The target is an ASCH domain-containing protein from Eubacteriales; the sequence shown may be a single domain of it.

Target: MKVLTIKQPYASLIIKGYKEYEFRTWETKYRGEFLIHAGQTVDRVALKKLSKDYNLEDMPTGVILGKVTLTDCVKITPEMAEKLEKKDNNIYWGFNGWEGYGFKLDNIVEFKDKTNVKGQLGFWNYEVEKNIEK

Starting design, a 67-residue helical minibinder: DDRHQAYGELLDYLYDLAQDKGVFTPRIVALLKELRHRIVHHSKDFAGIARLMQELMDEVARAIAAQ

Here is the predicted structure of the unmutated complex.
């Protein structure tokens, strides 16, 4: 199954349903399910800002958190960036002049048991066993 | 072309590395912005992107080593 490694706290914000886009400098034609992997890297500045508004105390690293569905890949326009920042400036801050792609995410499933695994760049593959989804 | 995705992945990685190491010099910031612009809007200029990407990797490595 496809996996995307995302730095914290953004991986947790996605799986908890607060962040509906993942942002990348690369475009993808892939649509469908993928696993959210929380990488080892933590954005400490973002964590400090977001902890004021979001409960991020249980923020695991190096684990698969759950699955989502990639429903759209859109090039970020100034208008879209403005709308996102107005919706939640603490999640979507710093988009002024930023160029890239947003992966629209939906159908979030958070796993109860988190699988420890090393991350990789881009979409990578992980063999899903029967017990992972519980 | 898989090279667009590979360059985008590498740029995203180098941004995160520079942030984690605290080495956002004015030159590294300028290279990051120019590369993002080219990868998103001029993705088939692989020679130009490759040249700037090598320059960015060298600058990040130099800045980390200077710490």
């Amino acid at each position: 199954m496809k996996v995307l490694t995302i730095k914290q706290p953004y991986a947790s914000l996605i799986i908890k349903g607060y962040k509906e886009y993942e942002f990348r400098t690369w475009e993808t034609k892939y649509r469908g399910e993928f696993l959210i992997h929380a990488g080892q890297t933590v954005d400490r500045v973002a964590l400090k800002k977001l902890s004021k508004d979001y409960n991020l105390e249980d923020m695991p690293t190096g684990v698969i958190l759950g699955k989502v569905t990639l429903t759209d890949c859109v090039k970020i326009t100034p208008e879209m960036a403005e709308k996102l920042e107005k919706k939640d400036n603490n999640i979507y801050w710093g988009f002024n002049g930023w160029e890239g792609y947003g992966f629209k995410l939906d159908n979030i499933v958070e796993f109860k048991d988190k699988t420890n695994v090393k991350g990789q760049l881009g979409f990578w593959n992980y063999e899903v066993e029967k017990n992972i989804e519980k | 072309d898989d090279r667009h995705q590979a360059y985008g992945e590498l740029l995203d990685y180098l941004y995160d590395l520079a942030q984690d190491k605290g080495v956002f010099t004015p030159r590294i910031v300028a290279l990051l912005k120019e590369l993002r612009h080219r990868i998103v809007h001029h993705s088939k200029d692989f020679a130009g992107i490759a040249r700037l990407m090598q320059e960015l990797m060298d600058e990040v490595a130099r800045a980390i080593a200077a710490q």

The site consists mostly of loops. Binder helix 1 lies along target T25, W26 and E27, and also reaches K7, L121 and G122. Helix 2 meets target T25, K75 and the stretch from W98 to Y101.

All structures and outcomes here are computational predictions, with no experimental check. Each round mutates the reference, meaning the best design so far, and is judged against it.

## Round 1: V40M

Binder V40, on helix 2, rests against target K75, E99, G100 and Y101. For the V40M variant, the predicted strength of binding shrinks sharply, so valine stays. Methionine keeps those neighbours and adds a backbone hydrogen bond to Y101, while binder H4 leaves target W26. A long, flexible side chain may fit this spot less well than a compact one.

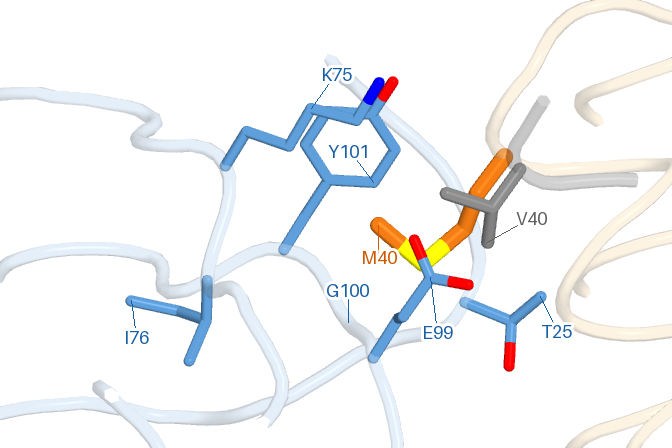
V40M beside target K75, E99, G100 and Y101, with the old side chain gray, the new one orange and target residues blue. Dashes in these pictures mark polar contacts in a single prediction; the description keeps to bonds found in a majority of the models.

## Round 2: Q5E

Binder Q5, early in helix 1, lies against target W26. If Q5E is made, binding is predicted to be poorer, and the mutation is dropped. Glutamate gains contacts with target G122 and F123, but binder D12 loosens its hold on target T25, and binder Y13 loses target L121. Placing another acid one turn from binder E9 may shift the helix.

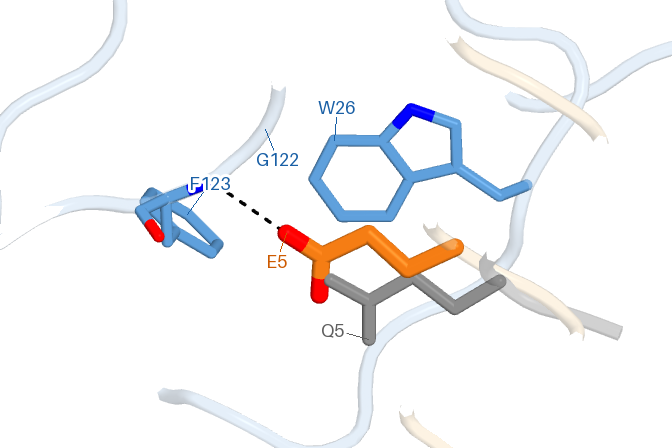
Q5E with target W26, G122 and F123.

## Round 3: E9Q

Binder E9, on helix 1, touches target W26 and G122. The E9Q variant is predicted to bind the target better and becomes the reference. Glutamine keeps both contacts, and binder Q5 gains a hydrogen bond to the backbone of target E27. A neutral amide probably costs less than a charge to tuck against tryptophan and glycine.

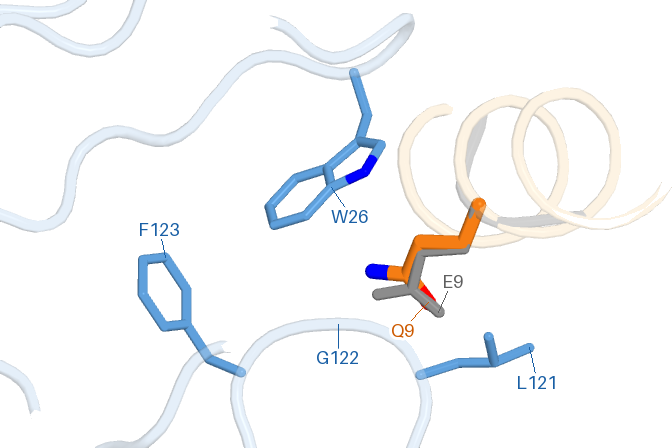
E9Q with target W26, L121, G122 and F123.

## Round 4: D16L/R36Q

Binder D16, on helix 1, forms a salt bridge with target K7, while R36, on helix 2, lies against target W98 and E99. For the D16L/R36Q variant, modelled binding weakens greatly, and neither mutation is kept. Leucine touches target T41 in place of the salt bridge; glutamine retains W98 and E99 and bonds to the E99 backbone. Losing the charge pair is a plausible cost, but the two effects cannot be separated.

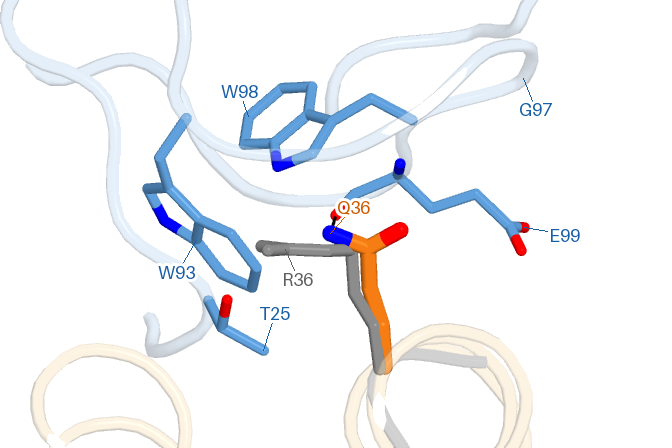
R36Q with target T25, W93, W98 and E99.

## Round 5: R36G

This mutation removes the binder side chain that covers target W98 and E99. If R36G is made, binding is expected to be poorer, so arginine stays. Glycine only grazes target T25, and binder H4 loses its contacts. The missing packing and glycine's low helix propensity could both contribute.

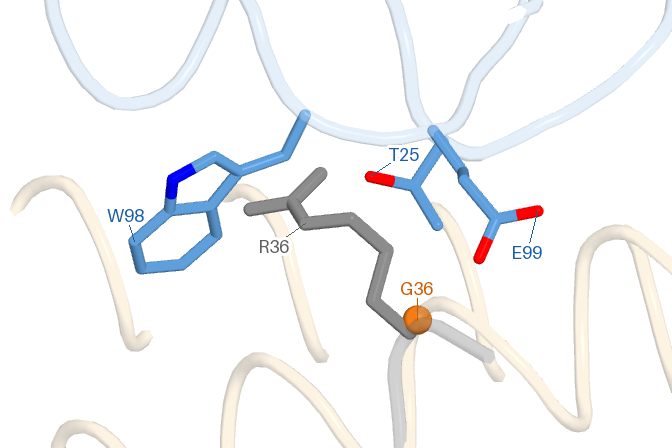
R36G with target T25, W98 and E99.

## Round 6: R36S

A small polar residue replaces the same arginine beside target W98 and E99. The R36S variant binds worse in the prediction and is set aside. Serine still touches both residues and bonds to the E99 backbone, while binder H4 again disengages. Contact alone seems insufficient: arginine's length, or its positive charge near E99, may matter.

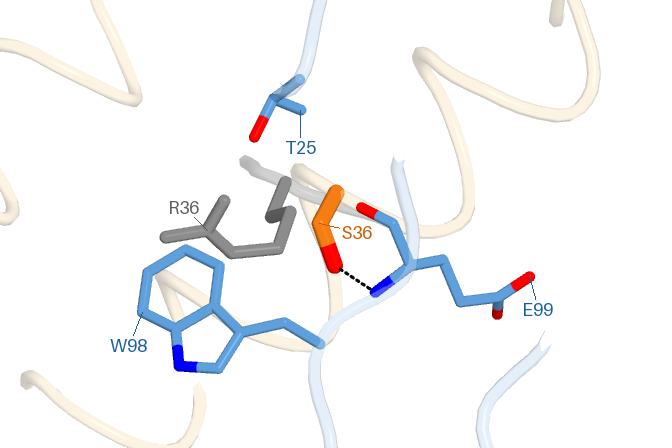
R36S with target T25, W98 and E99.

## Round 7: Y15R/H41N

Binder Y15, on helix 1, has no consistent target contact, and H41, at the end of helix 2, hydrogen-bonds to target E99. For the Y15R/H41N variant, the predicted strength of binding grows, and both mutations join E9Q in the reference.

N41 bonds to both target K75 and E99, while R15 finds no lasting partner. Binder D20 gains a salt bridge to target K7 and contact with T41, the binder V40 backbone bonds to target Y101, and binder H4 lets go. Asparagine's amide can donate and accept hydrogen bonds, which may suit a lysine and glutamate pair, though neither mutation is tested alone.

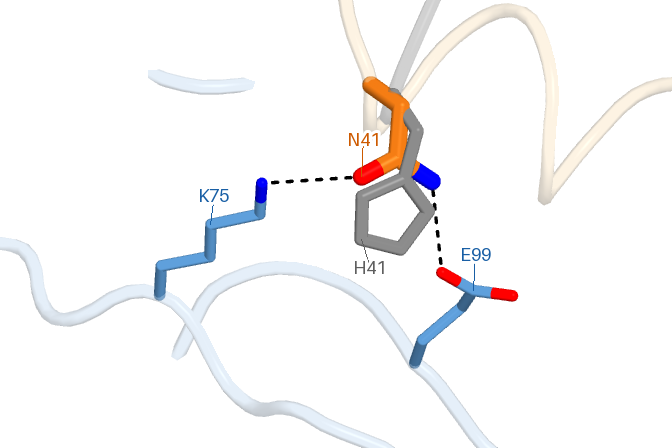
H41N with target K75 and E99.

## Round 8: Y13H/R36A

Binder Y13, on helix 1, leans on target L121, and binder R36 on target W98 and E99. If Y13H/R36A is made, computed binding is poorer, and the reference stands. Histidine keeps L121, but alanine loses W98 and only brushes T25 and E99. The shortened side chain at 36 is the likelier cause, although this pair alone cannot establish that.

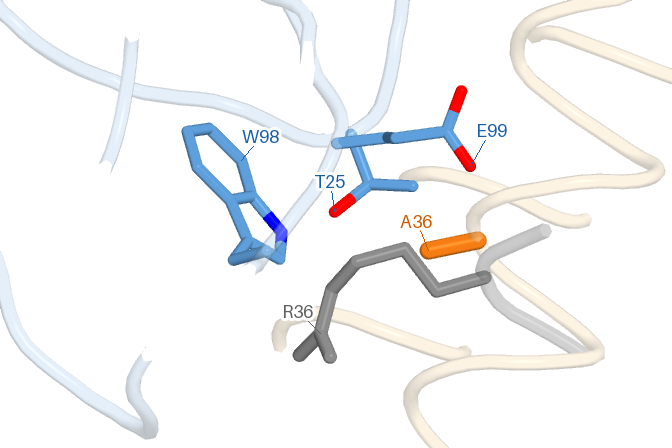
R36A with target T25, W98 and E99.

## Round 9: Q19R/V40L

Binder Q19, on helix 1, hydrogen-bonds to target K7 and D43; binder V40 sits against target E99, G100 and Y101. The Q19R/V40L variant is predicted to bind far worse and is discarded. Arginine forms a salt bridge with D43 but gives up K7. Leucine reaches target T25 and loses the backbone bond to Y101, while binder H37 loses its bond to E99 and binder I39 leaves T25. Extra bulk at 40 may displace helix 2, consistent with V40M, but Q19R could share the blame.

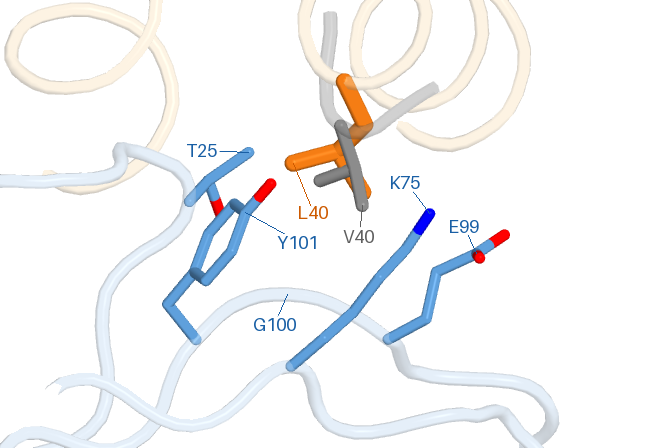
V40L with target T25, E99, G100 and Y101.

## Round 10: Q5E/H42K

Binder Q5 touches target W26 and bonds to the E27 backbone. Binder H42, in the loop after helix 2, hydrogen-bonds to target E27 and Y101. For the Q5E/H42K variant, predicted binding strength persists at about the same level, leaving the reference unchanged. Glutamate keeps only W26, and lysine trades histidine's bonds for a salt bridge to E27. Q5E may be easier to tolerate now that binder position 9 is neutral.

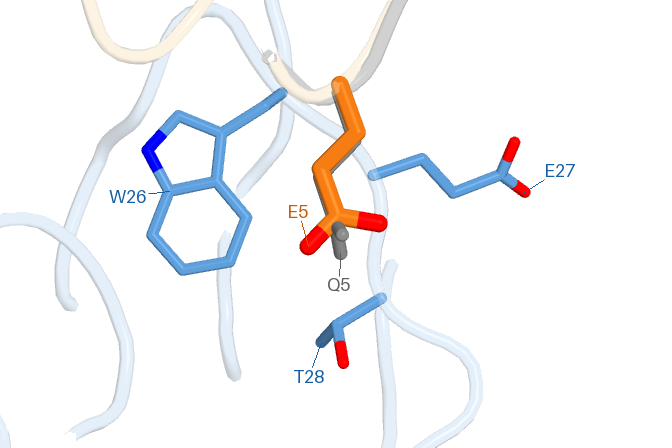
Q5E with target W26, E27 and T28.

## Round 11: D16R

In the current reference, binder D16 makes only glancing contact with target K7. If D16R is made, binding is expected to be much poorer, so aspartate remains. Arginine lies against K7, and binder I39 loses target T25. Like charges probably repel here. Together with the round containing D16L, this suggests that an acid near K7 helps even without a steady salt bridge.

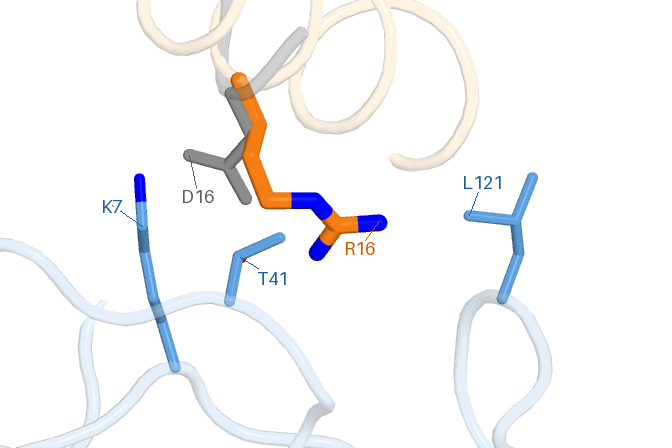
D16R with target K7, T41 and L121.

## Round 12: Y13H

Binder Y13, which touches target L121, is now mutated alone. The Y13H variant binds about equally in the prediction and is not adopted. Histidine preserves the contact, so a smaller ring appears sufficient. This points to R36A as the cost in round 8.

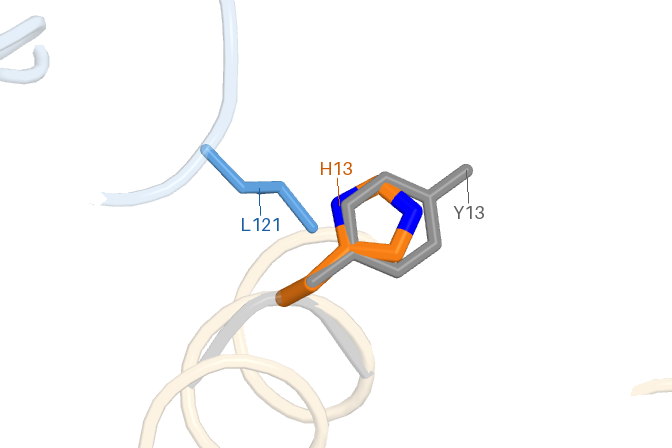
Y13H with target L121.

## Round 13: Q5E/Y13H

Two helix 1 residues change together: Q5, beside target W26 and E27, and Y13, beside target L121. For the Q5E/Y13H variant, modelled binding strength holds roughly steady, and the reference is retained. The W26 and L121 contacts survive, while the bond to the E27 backbone disappears, suggesting that it contributes little.

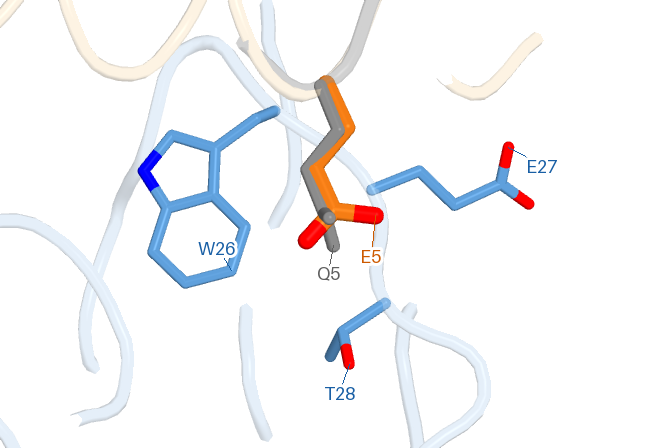
Q5E with target W26, E27 and T28.

## Round 14: R36A

Binder R36, against target W98 and E99, becomes alanine with no accompanying mutation. If R36A is made, binding is predicted to be poorer, and arginine is kept. Alanine scarcely reaches target T25 and E99 and no longer meets W98. This matches round 8 and supports the inference that a long side chain is useful here.

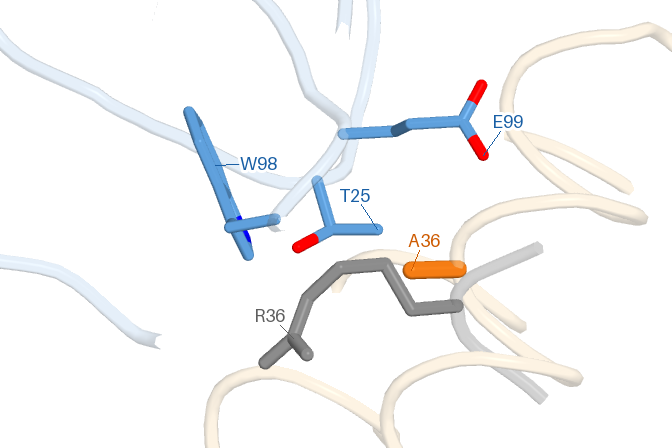
R36A with target T25, W98 and E99.

## Round 15: H42K

Binder H42, hydrogen-bonded to target E27 and Y101, changes on its own. The H42K variant is expected to bind about equally, so histidine stays. Lysine again forms a salt bridge with E27, which may offset the lost hydrogen bonds.

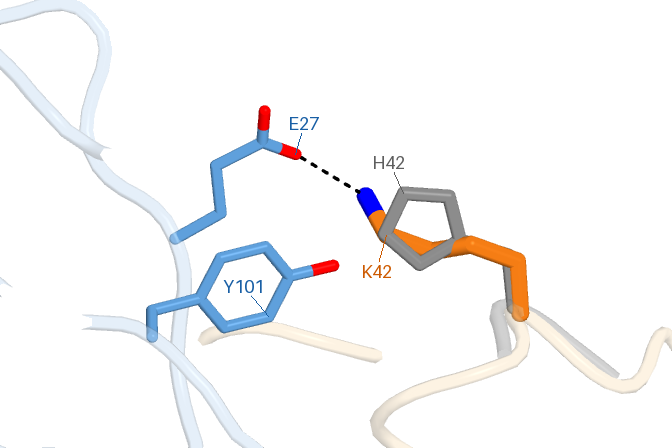
H42K with target E27 and Y101.

## Round 16: Q5E/V60I

Binder Q5 contacts target W26 and E27, whereas V60, on helix 3, has no regular target partner. For the Q5E/V60I variant, computed binding strength is essentially unchanged, and neither mutation is carried forward. Glutamate again keeps W26 without the E27 bond, and isoleucine stays off the interface, which probably explains the small effect.

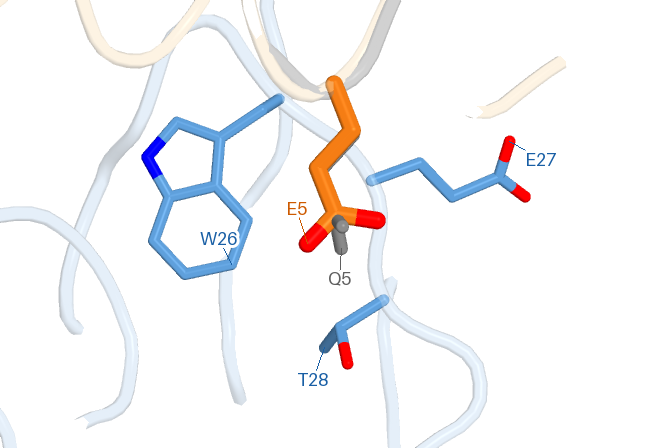
Q5E with target W26, E27 and T28.

## The resulting design

The best design is E9Q/Y15R/H41N, predicted to bind far better than the start, with a confidently modelled interface.

Final sequence: DDRHQAYGQLLDYLRDLAQDKGVFTPRIVALLKELRHRIVNHSKDFAGIARLMQELMDEVARAIAAQ

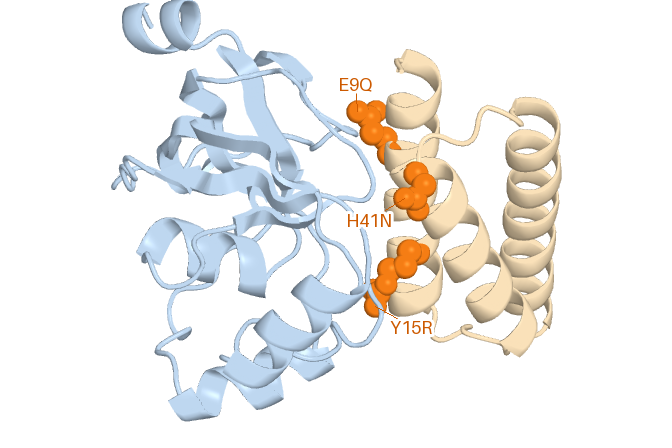
The final complex, with the target pale blue, the binder pale orange and the E9Q/Y15R/H41N side chains as orange spheres.

## What this target wants from a binder

On binder helix 1, the predictions favor neutral glutamine at 9 against target W26 and G122. Binder D12 hydrogen-bonds to target T25 and W26, though it is never varied. Near target K7, the preferred design has acidic or neutral polar residues: D16, Q19 and D20.

On helix 2, they favor arginine at 36 against target W98 and E99, and compact valine at 40 against E99, G100 and Y101. Asparagine at 41 links target K75 and E99, although its benefit is seen only together with Y15R. Binder position 13 accepts tyrosine or histidine, and 42 accepts histidine or lysine.

The predictions argue against small residues at binder position 36, larger ones at 40, a positive charge at 16, and glutamate at 9, especially with another glutamate at 5.